# Reading the interface of a minibinder against a transketolase C-terminal domain protein

The target is a transketolase C-terminal domain-containing protein from the Terrabacteria group, and the sequence here may be just one domain of it. The site centres on its last helix, where small residues form a shallow patch bordered by arginines and neighbouring loops.

Target sequence: MAQEGSRGVVVAVGPMLERTLEAVAGLDLTVLYATTVVPFDGETLRTAVANAAPNVVVVEPYYEGALVPEVVHALRDVPTRIEAIGVPRRVLERYGSPAEHDAALGLSVAGIRARVVGFLG

The starting minibinder, 84 residues long: GPGFKRVFDELADASELGVTEKEKEEIIAVFEKYADSFSRENLEEGREIVELFLKDARNDPNASPDLIELLEYVLKRIEELLSQ

Folding the sequences together gives this model.
């Protein structure tokens, strides 16, 4: 969909597309868009990884890691590094408050970029 | 490498969740543990990211002084390392 690069693949889920594109601007990464409607398109992911590198980041609007099993399944025969960015479960444990709206503390442009850059090294 | 990721995951968590004085000191220790291992590219990318975190924290009336102190410390150290 939105951007092509050679260092890896970012899967932006649902409402996260625009924020993710801002966060990874200037990074050499392919960006794929996944709607909120599943099933997951594993074939598109496999092709994107094959054309780039087996470093995958999933940026999700609510639960960190909810799509990780689908990514693992699609790439089960390819050694792949995977990072998941979403609302940390620790928000509830640390403060005892329910998760907030889509601006939830960990989903800022700066936070997404930090996680992506740190993951790529 | 893994040190750079470890440090910036900690900074992202601190910016998202806030940080106590004790946590600030712990994150600084983690940063200093790995600081000499950062490449110039890591340092340049890290500076940009810390500047973004600082901009957000300074515009947030709820950001704690410990968070701002942490980010200012890390930025200063990155700039010192880049000047070597």
């Amino acid at each position: 969909m939105a951007q092509e690069g050679s260092r890896g693949v970012v899967v932006a889920v649902g409402p996260m597309l625009e924020r993710t594109l801002e966060a990874v601007a200037g990074l050499d990464l392919t960006v794929l868009y996944a709607t909120t409607v599943v099933p997951f398109d594993g074939e598109t992911l496999r092709t994107a990884v094959a054309n780039a590198a087996p470093n995958v980041v999933v940026v999700e609007p609510y639960y960190e890691g909810a799509l990780v099993p689908e990514v693992v399944h699609a790439l089960r025969d390819v050694p792949t590094r995977i990072e998941a960015i979403g609302v940390p479960r620790r928000v509830l444990e640390r403060y005892g408050s329910p998760a907030e709206h889509d601006a939830a503390l960990g989903l800022s442009v700066a936070g997404i970029r930090a996680r992506v850059v740190g993951f790529l090294g | 490498g893994p040190g750079f990721k470890r440090v910036f995951d900690e900074l992202a968590d601190a910016s998202e969740l806030g940080v106590t004085e004790k946590e600030k000191e712990e994150i600084i220790a983690v940063f200093e543990k790995y600081a000499d291992s950062f490449s110039r590219e890591n340092l340049e990318e890290g500076r940009e990211i810390v500047e973004l975190f600082l901009k957000d924290a300074r515009n947030d009336p709820n950001a704690s002084p410990d968070l701002i102190e942490l980010l200012e410390y890390v930025l200063k150290r990155i700039e010192e390392l880049l000047s070597q």

All structures and outcomes here are computed predictions, not measurements.

At the outset, binder helices 1 and 3 lie against this patch. Binder F4, I49 and F53 between them cover target A110, G111, A114, V117 and G118. Around them, binder K5 pairs with target E83, D13 and E16 with target R115, and E48 with target R113, while E23 in helix 2 reaches target R94.

## 1. E41R

E41, in binder helix 3, has no lasting contact with the target. The predicted consequence of E41R for complex formation is a gain, and this mutant becomes the current lead.

The new arginine sits near target R7, where like charges should repel, so the contacts do not explain the improvement.

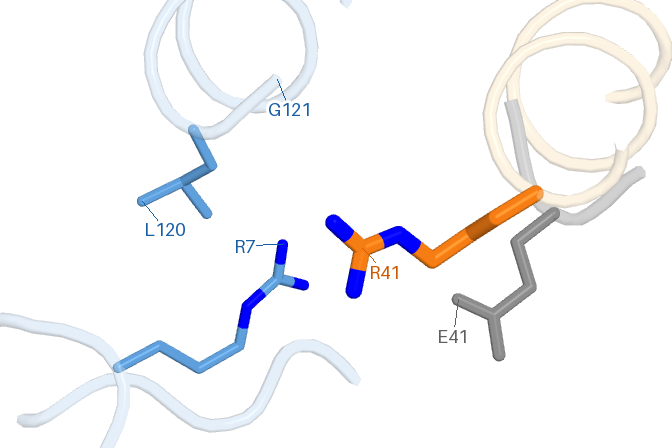
E41R beside target R7, L120 and G121, with the old side chain in gray, the new one in orange and target residues in blue. Throughout, dashed lines are the polar contacts of just the one model drawn; the description keeps to bonds found in a majority of the models.

## 2. E16D

E16, in binder helix 1, rests against target G106 and forms a salt bridge with target R115. So, E16D versus the current lead: the mutant is predicted to bind more weakly, and is set aside.

D16 keeps the salt bridge and hydrogen-bonds to target S108, while binder E23 regains its pairing with target R94. The shorter side chain leaves G106, which may cost more than these additions return in this background.

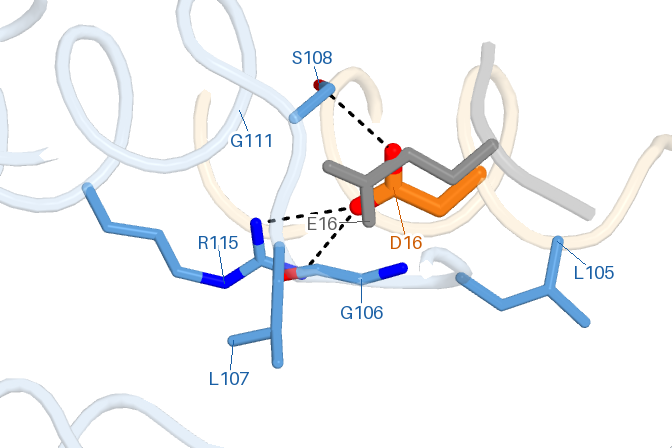
E16D with target L105 to S108, G111 and R115.

## 3. F4Q+E48G+D56F

F4 in helix 1 covers target V117 and G118. In helix 3, E48 pairs with target R113 and D56 grazes target A110. Against the current lead, this mutant loses heavily on predicted affinity.

No reliable bound arrangement emerges. Removing an aromatic contact and putting glycine in a helix are both plausible causes, but the three substitutions cannot be separated.

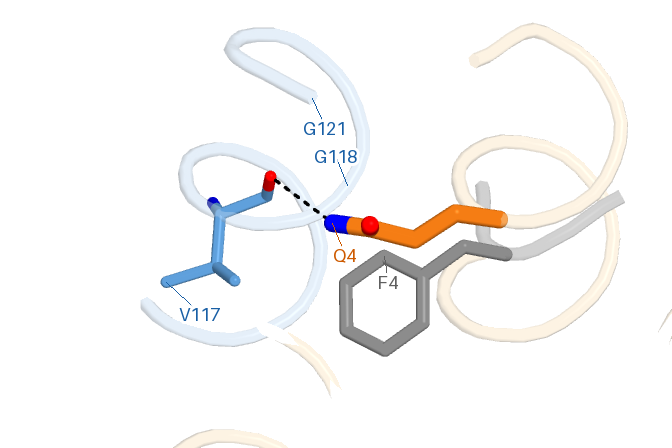
F4Q with target V117, G118 and G121.

## 4. F8V+A12L+F53N

In helix 1, F8 brushes target A114 and A12 lies against target R115. F53 in helix 3 spans target A110, G111 and A114. For complex formation, the computed result is a large loss.

The binder can no longer be placed with confidence. Asparagine is probably a poor cover for a nonpolar patch, and leucine may crowd a space that suits alanine, though neither is tested alone.

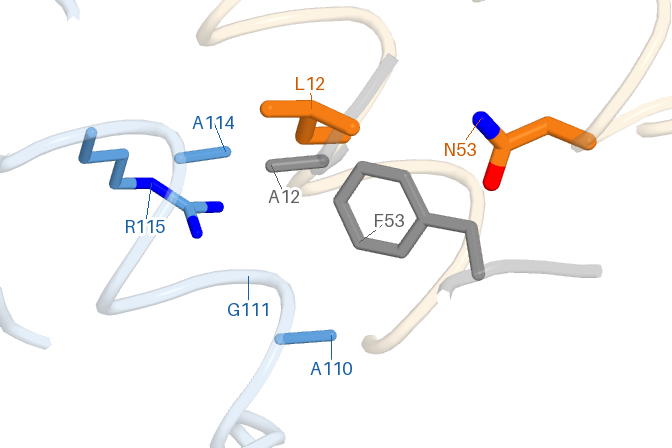
A12L and F53N with target A110, G111, A114 and R115.

## 5. K5L+F53Y

K5 in helix 1 pairs with target E83 and lies along target G118 and F119, while F53 covers the small residues around target G111. Compared with the current lead, the mutant is expected to bind far more weakly.

L5 keeps the packing but cannot form the salt bridge, and Y53 loses G111. Binder E16 also parts from target R115, and contacts around target G121 rearrange. Either the missing charge or the added hydroxyl could be responsible.

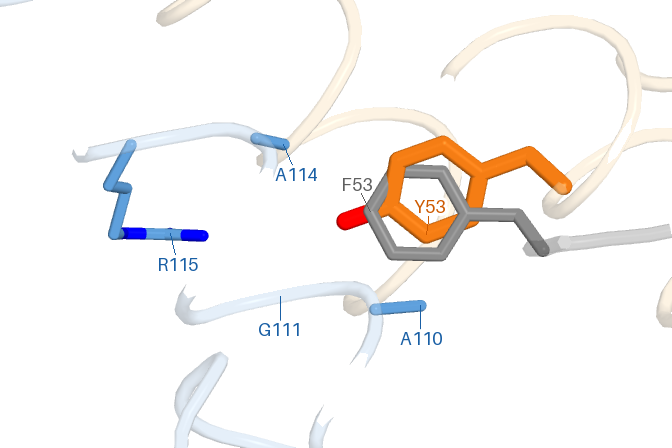
F53Y with target A110, G111, A114 and R115.

## 6. D13T+F53K

D13 in helix 1 forms a salt bridge with target R115, and F53 sits on the alanine and glycine patch. Against the current lead, D13T+F53K loses by a wide margin on modelled affinity.

There is no trustworthy pose to inspect. The pair removes an acid and adds a base facing an arginine-rich surface, and burying lysine on the patch would probably be costly.

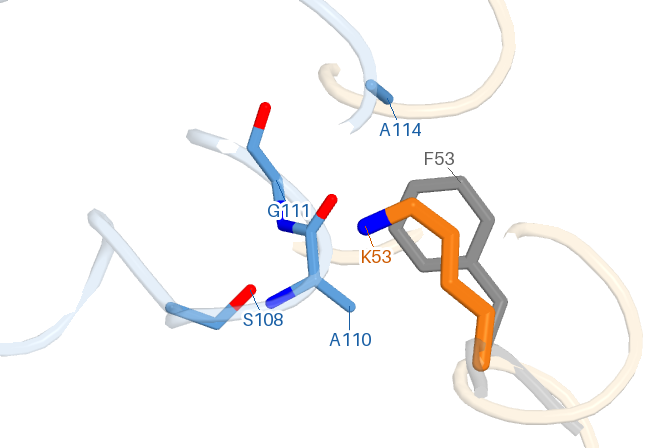
F53K, overlaid on the earlier design's pose, with target S108, A110, G111 and A114.

## 7. F8M+S15H+F53M

F8 only skims target A114, S15 further along helix 1 has no persistent partner, and F53 covers target A110, G111 and A114. The predicted effect on complex formation is a gain, and all three substitutions join E41R in the current lead.

M8 settles against target A114 and G118, H15 hydrogen-bonds to target S108, and M53 retains only A110. Binder A12 now reaches target G111, and E16 packs against S108 while giving up its salt bridge to target R115. Flexible methionines may let helix 1 seat better, although the histidine could matter just as much.

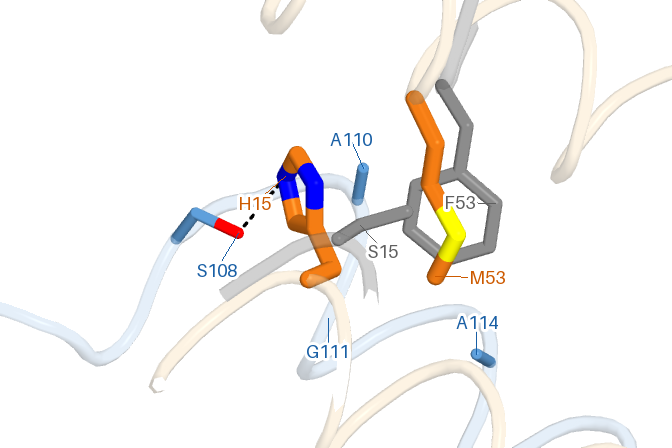
F53M and S15H with target S108, A110, G111 and A114.

## 8. E16I+E48A

E16 now lies along target G106 to S108, hydrogen-bonding to the serine's side chain and backbone. E48 pairs with target R113. So, E16I+E48A versus the current lead: they are predicted to bind about equally, and the lead stays.

I16 contacts target P88 instead, and A48 makes no steady contact. Binder E45 takes over the salt bridge to R113, which may be why E48 can be spared.

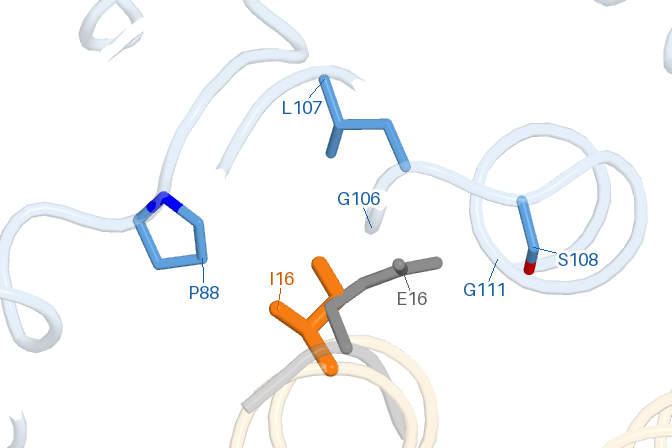
E16I with target P88, G106 to S108 and G111.

## 9. E23Q+L52Y+S64A

E23 in helix 2 and S64 in a loop have no stable target contact in the current lead, while L52 in helix 3 grazes target A110 and R113. The mutant roughly ties on predicted affinity and is not kept.

Y52 rests more fully on A110, and Q23 and A64 remain uninvolved. A hydrogen bond to target G121 passes from binder N42 to G1. Extra packing at this edge apparently adds little.

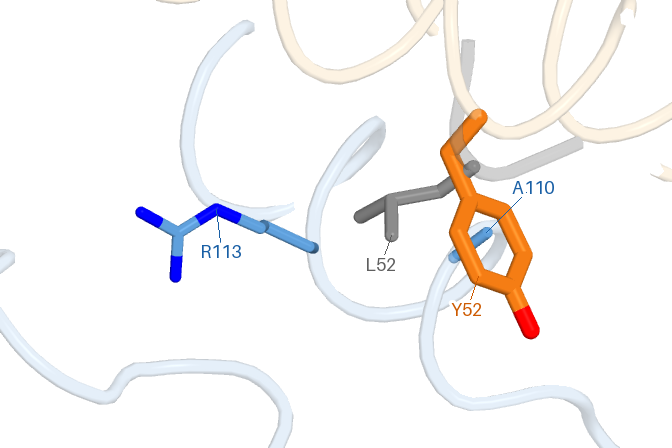
L52Y with target A110 and R113.

## 10. M8A+M53W+D56L

M8 contacts target A114 and G118, M53 rests on target A110, and D56 just reaches that same alanine. The computed consequence for complex formation is a large loss.

No convincing pose is found. Alanine may leave a gap beneath helix 1 while tryptophan props helix 3 away from the target, but a contribution from D56L cannot be excluded.

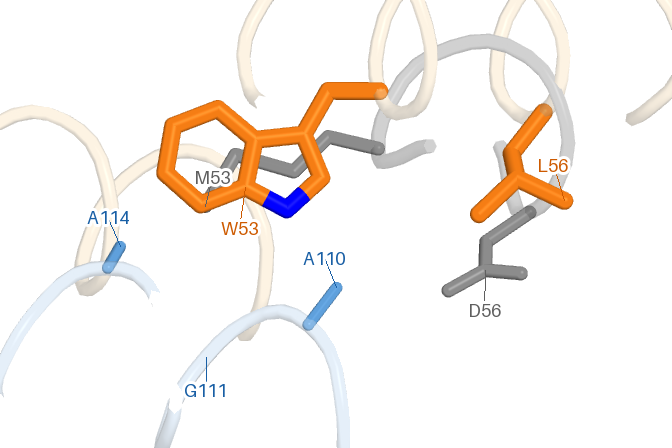
M53W and D56L with target A110, G111 and A114.

## 11. H15T+G18Y+I49F

H15 hydrogen-bonds to target S108, G18 sits in a binder loop without a regular partner, and I49 in helix 3 nestles against target R113, A114 and V117. Beside the current lead, this mutant is predicted to bind far more weakly.

T15 loses the hydrogen bond, binder E16 stops packing against S108, and Y18 merely brushes target R94. F49 contacts target A110 and A114, leaving R113 and V117. The loss could reflect a looser hold on the target loop, an oversized ring at 49, or the removal of a flexible glycine.

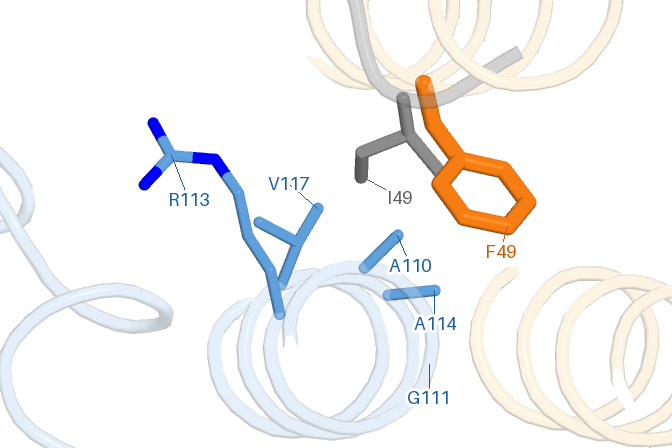
I49F with target A110, G111, R113, A114 and V117.

## 12. K5I+M8L

K5 bridges to target E83 and lies over target G118 and F119. One turn along, M8 covers target A114 and G118. Against the current lead, K5I+M8L loses badly on predicted affinity.

Both new residues keep the packing, and L8 even adds target V117. The evident casualty is the E83 salt bridge, as in mutant 5. That points to the lysine's charge, although branched leucine may also fit less well than methionine.

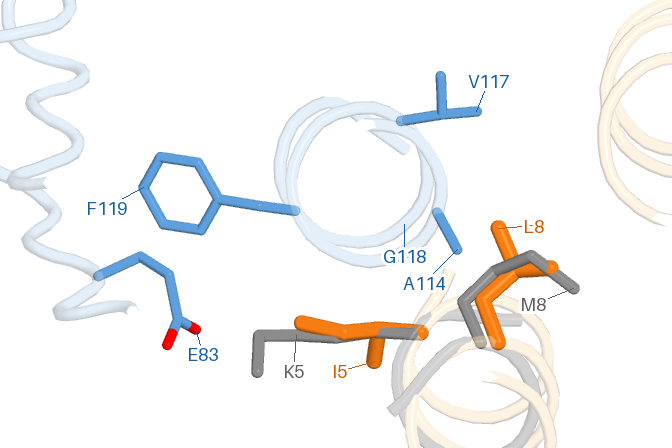
K5I and M8L with target E83, A114, V117, G118 and F119.

## 13. L52Q

L52 makes only glancing contact with target A110 and R113. L52Q makes essentially no difference to predicted complex formation, so leucine stays.

Q52 still skims A110, and binder L17 picks up target V91. With tyrosine also tolerated, position 52 looks peripheral.

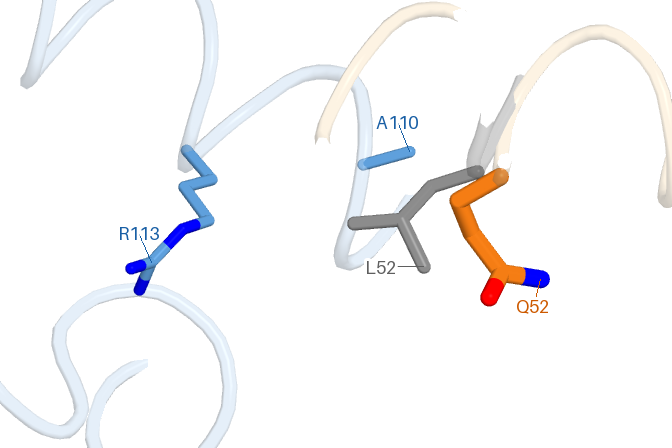
L52Q with target A110 and R113.

## 14. D9Q+V19D+I49D

D9 in helix 1 packs and pairs with target R115, though it also lies near the like-charged target E83. Loop residue V19 has no steady contact, and I49 sits against target R113, A114 and V117. So, this mutant versus the current lead: it is expected to bind far more weakly.

Its position on the target is uncertain. Putting a carboxylate into the nonpolar contact at 49 is the likeliest cause, but the other substitutions may contribute.

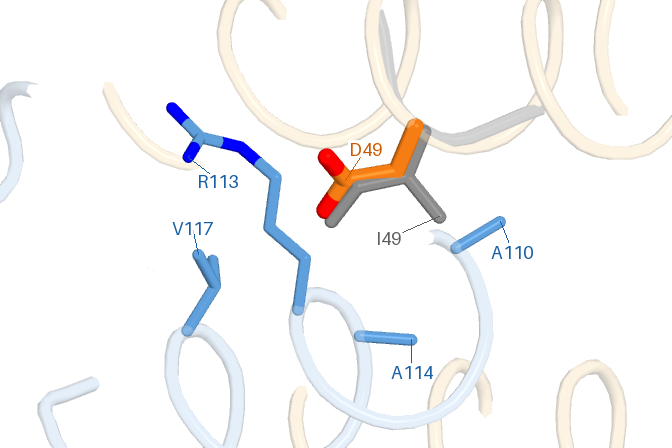
I49D, overlaid on the earlier design's pose, with target A110, R113, A114 and V117.

## 15. E16D+L17Q

At the end of helix 1, E16 runs along target G106 to S108, hydrogen-bonding to the serine, and L17 leans on target R90. Against the current lead, E16D+L17Q wins on predicted affinity, and both substitutions are carried forward.

D16 retains G106 and a hydrogen bond to S108, while Q17 lightly touches target P88, R90, V91 and R115. E16D alone is unfavorable in mutant 2, so aspartate is not simply better. Glutamine may suit this arginine-lined edge, or the substitutions from mutant 7 may have changed what fits at 16.

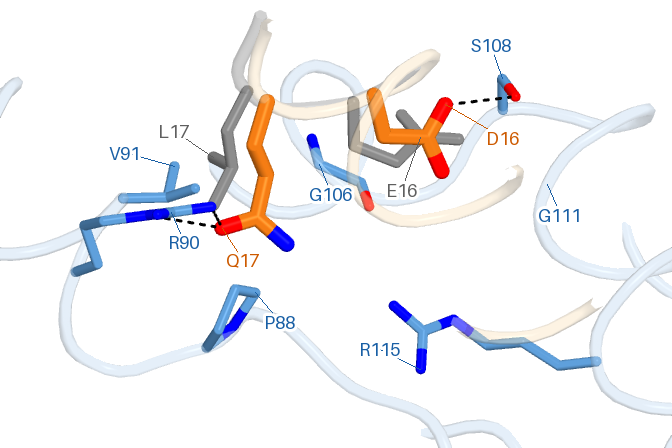
E16D and L17Q with target P88, R90, V91, G106, S108 and R115.

## 16. D9T+D16S+D56R

D9 lies near target E83, D16 holds target G106 and S108, and D56 grazes target A110. The modelled consequence for complex formation is a large loss.

T9 has no lasting contact, S16 only brushes target L105 and G106, and R56 just reaches S108. The hydrogen bond from position 16 is gone, as is the salt bridge between binder D13 and target R115. Removing three acids and adding an arginine probably suits this basic surface poorly.

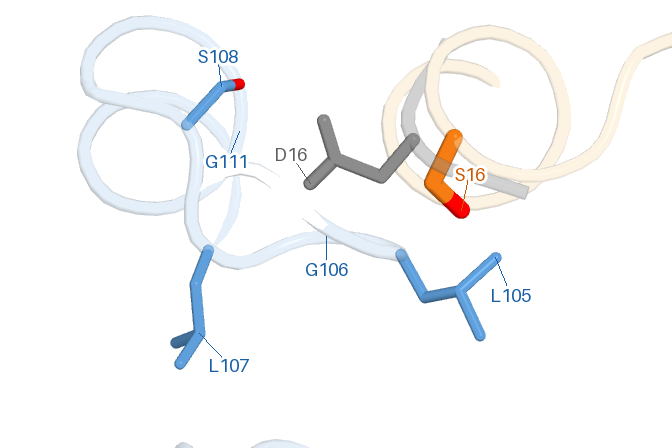
D16S with target L105 to S108 and G111.

## 17. E10M

E10 in helix 1 has no regular contact with the target. Set against the current lead, E10M is predicted to bind about the same, and it is not adopted.

Methionine finds no partner either, as expected for a position outside the interface.

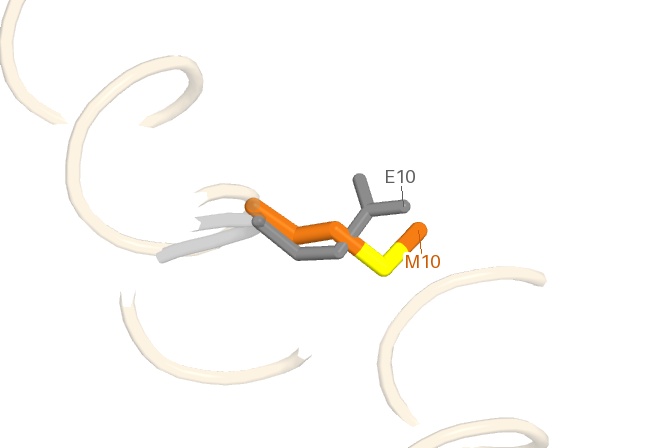
E10M, with no target residue near enough to be drawn.

## What the target wants from a binder

The best design is mutant 15, which carries F8M+S15H+E16D+L17Q+E41R+F53M. It is predicted to bind far better than the starting design, and its interface is modelled with confidence.

Final sequence: GPGFKRVMDELADAHDQGVTEKEKEEIIAVFEKYADSFSRRNLEEGREIVELMLKDARNDPNASPDLIELLEYVLKRIEELLSQ

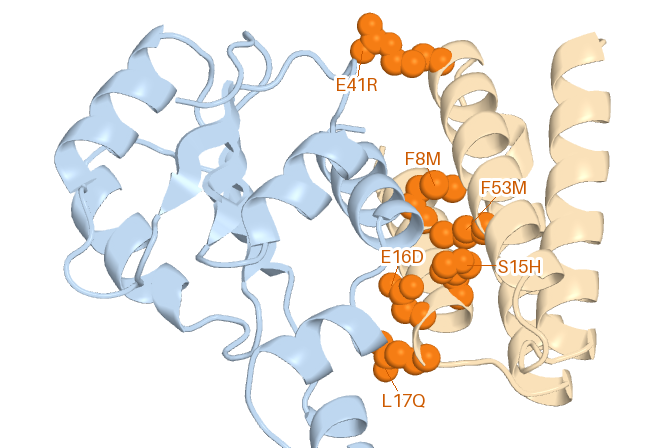
The final complex, with the target in pale blue, the binder in pale orange and side chains that differ from the start as orange spheres.

The predictions favor a close nonpolar cover over target A110, G111, A114, V117 and G118. The binder supplies it with phenylalanine at 4, flexible methionines at 8 and 53, a small alanine at 12 and isoleucine at 49. Phenylalanine also serves at 8 and 53. Mutants with asparagine, lysine, tyrosine or tryptophan at 53, or phenylalanine or aspartate at 49, all fare much worse, though each carries other substitutions too.

Around that core, the predictions favor complementary polar groups: a lysine at 5 for target E83, an acid at 13 for target R115, and hydrogen-bonding residues at 15 and 16 for target S108, with D16 best in the company of Q17. Target R113 appears content with an acid at either 45 or 48, and binder positions 10, 23, 52 and 64 tolerate the changes tried. Arginine at 41 is favored for reasons the contacts leave open. The changes to avoid appear to be adding charge or excess bulk over the central patch, and stripping away the binder's charged partners for target E83 and R115.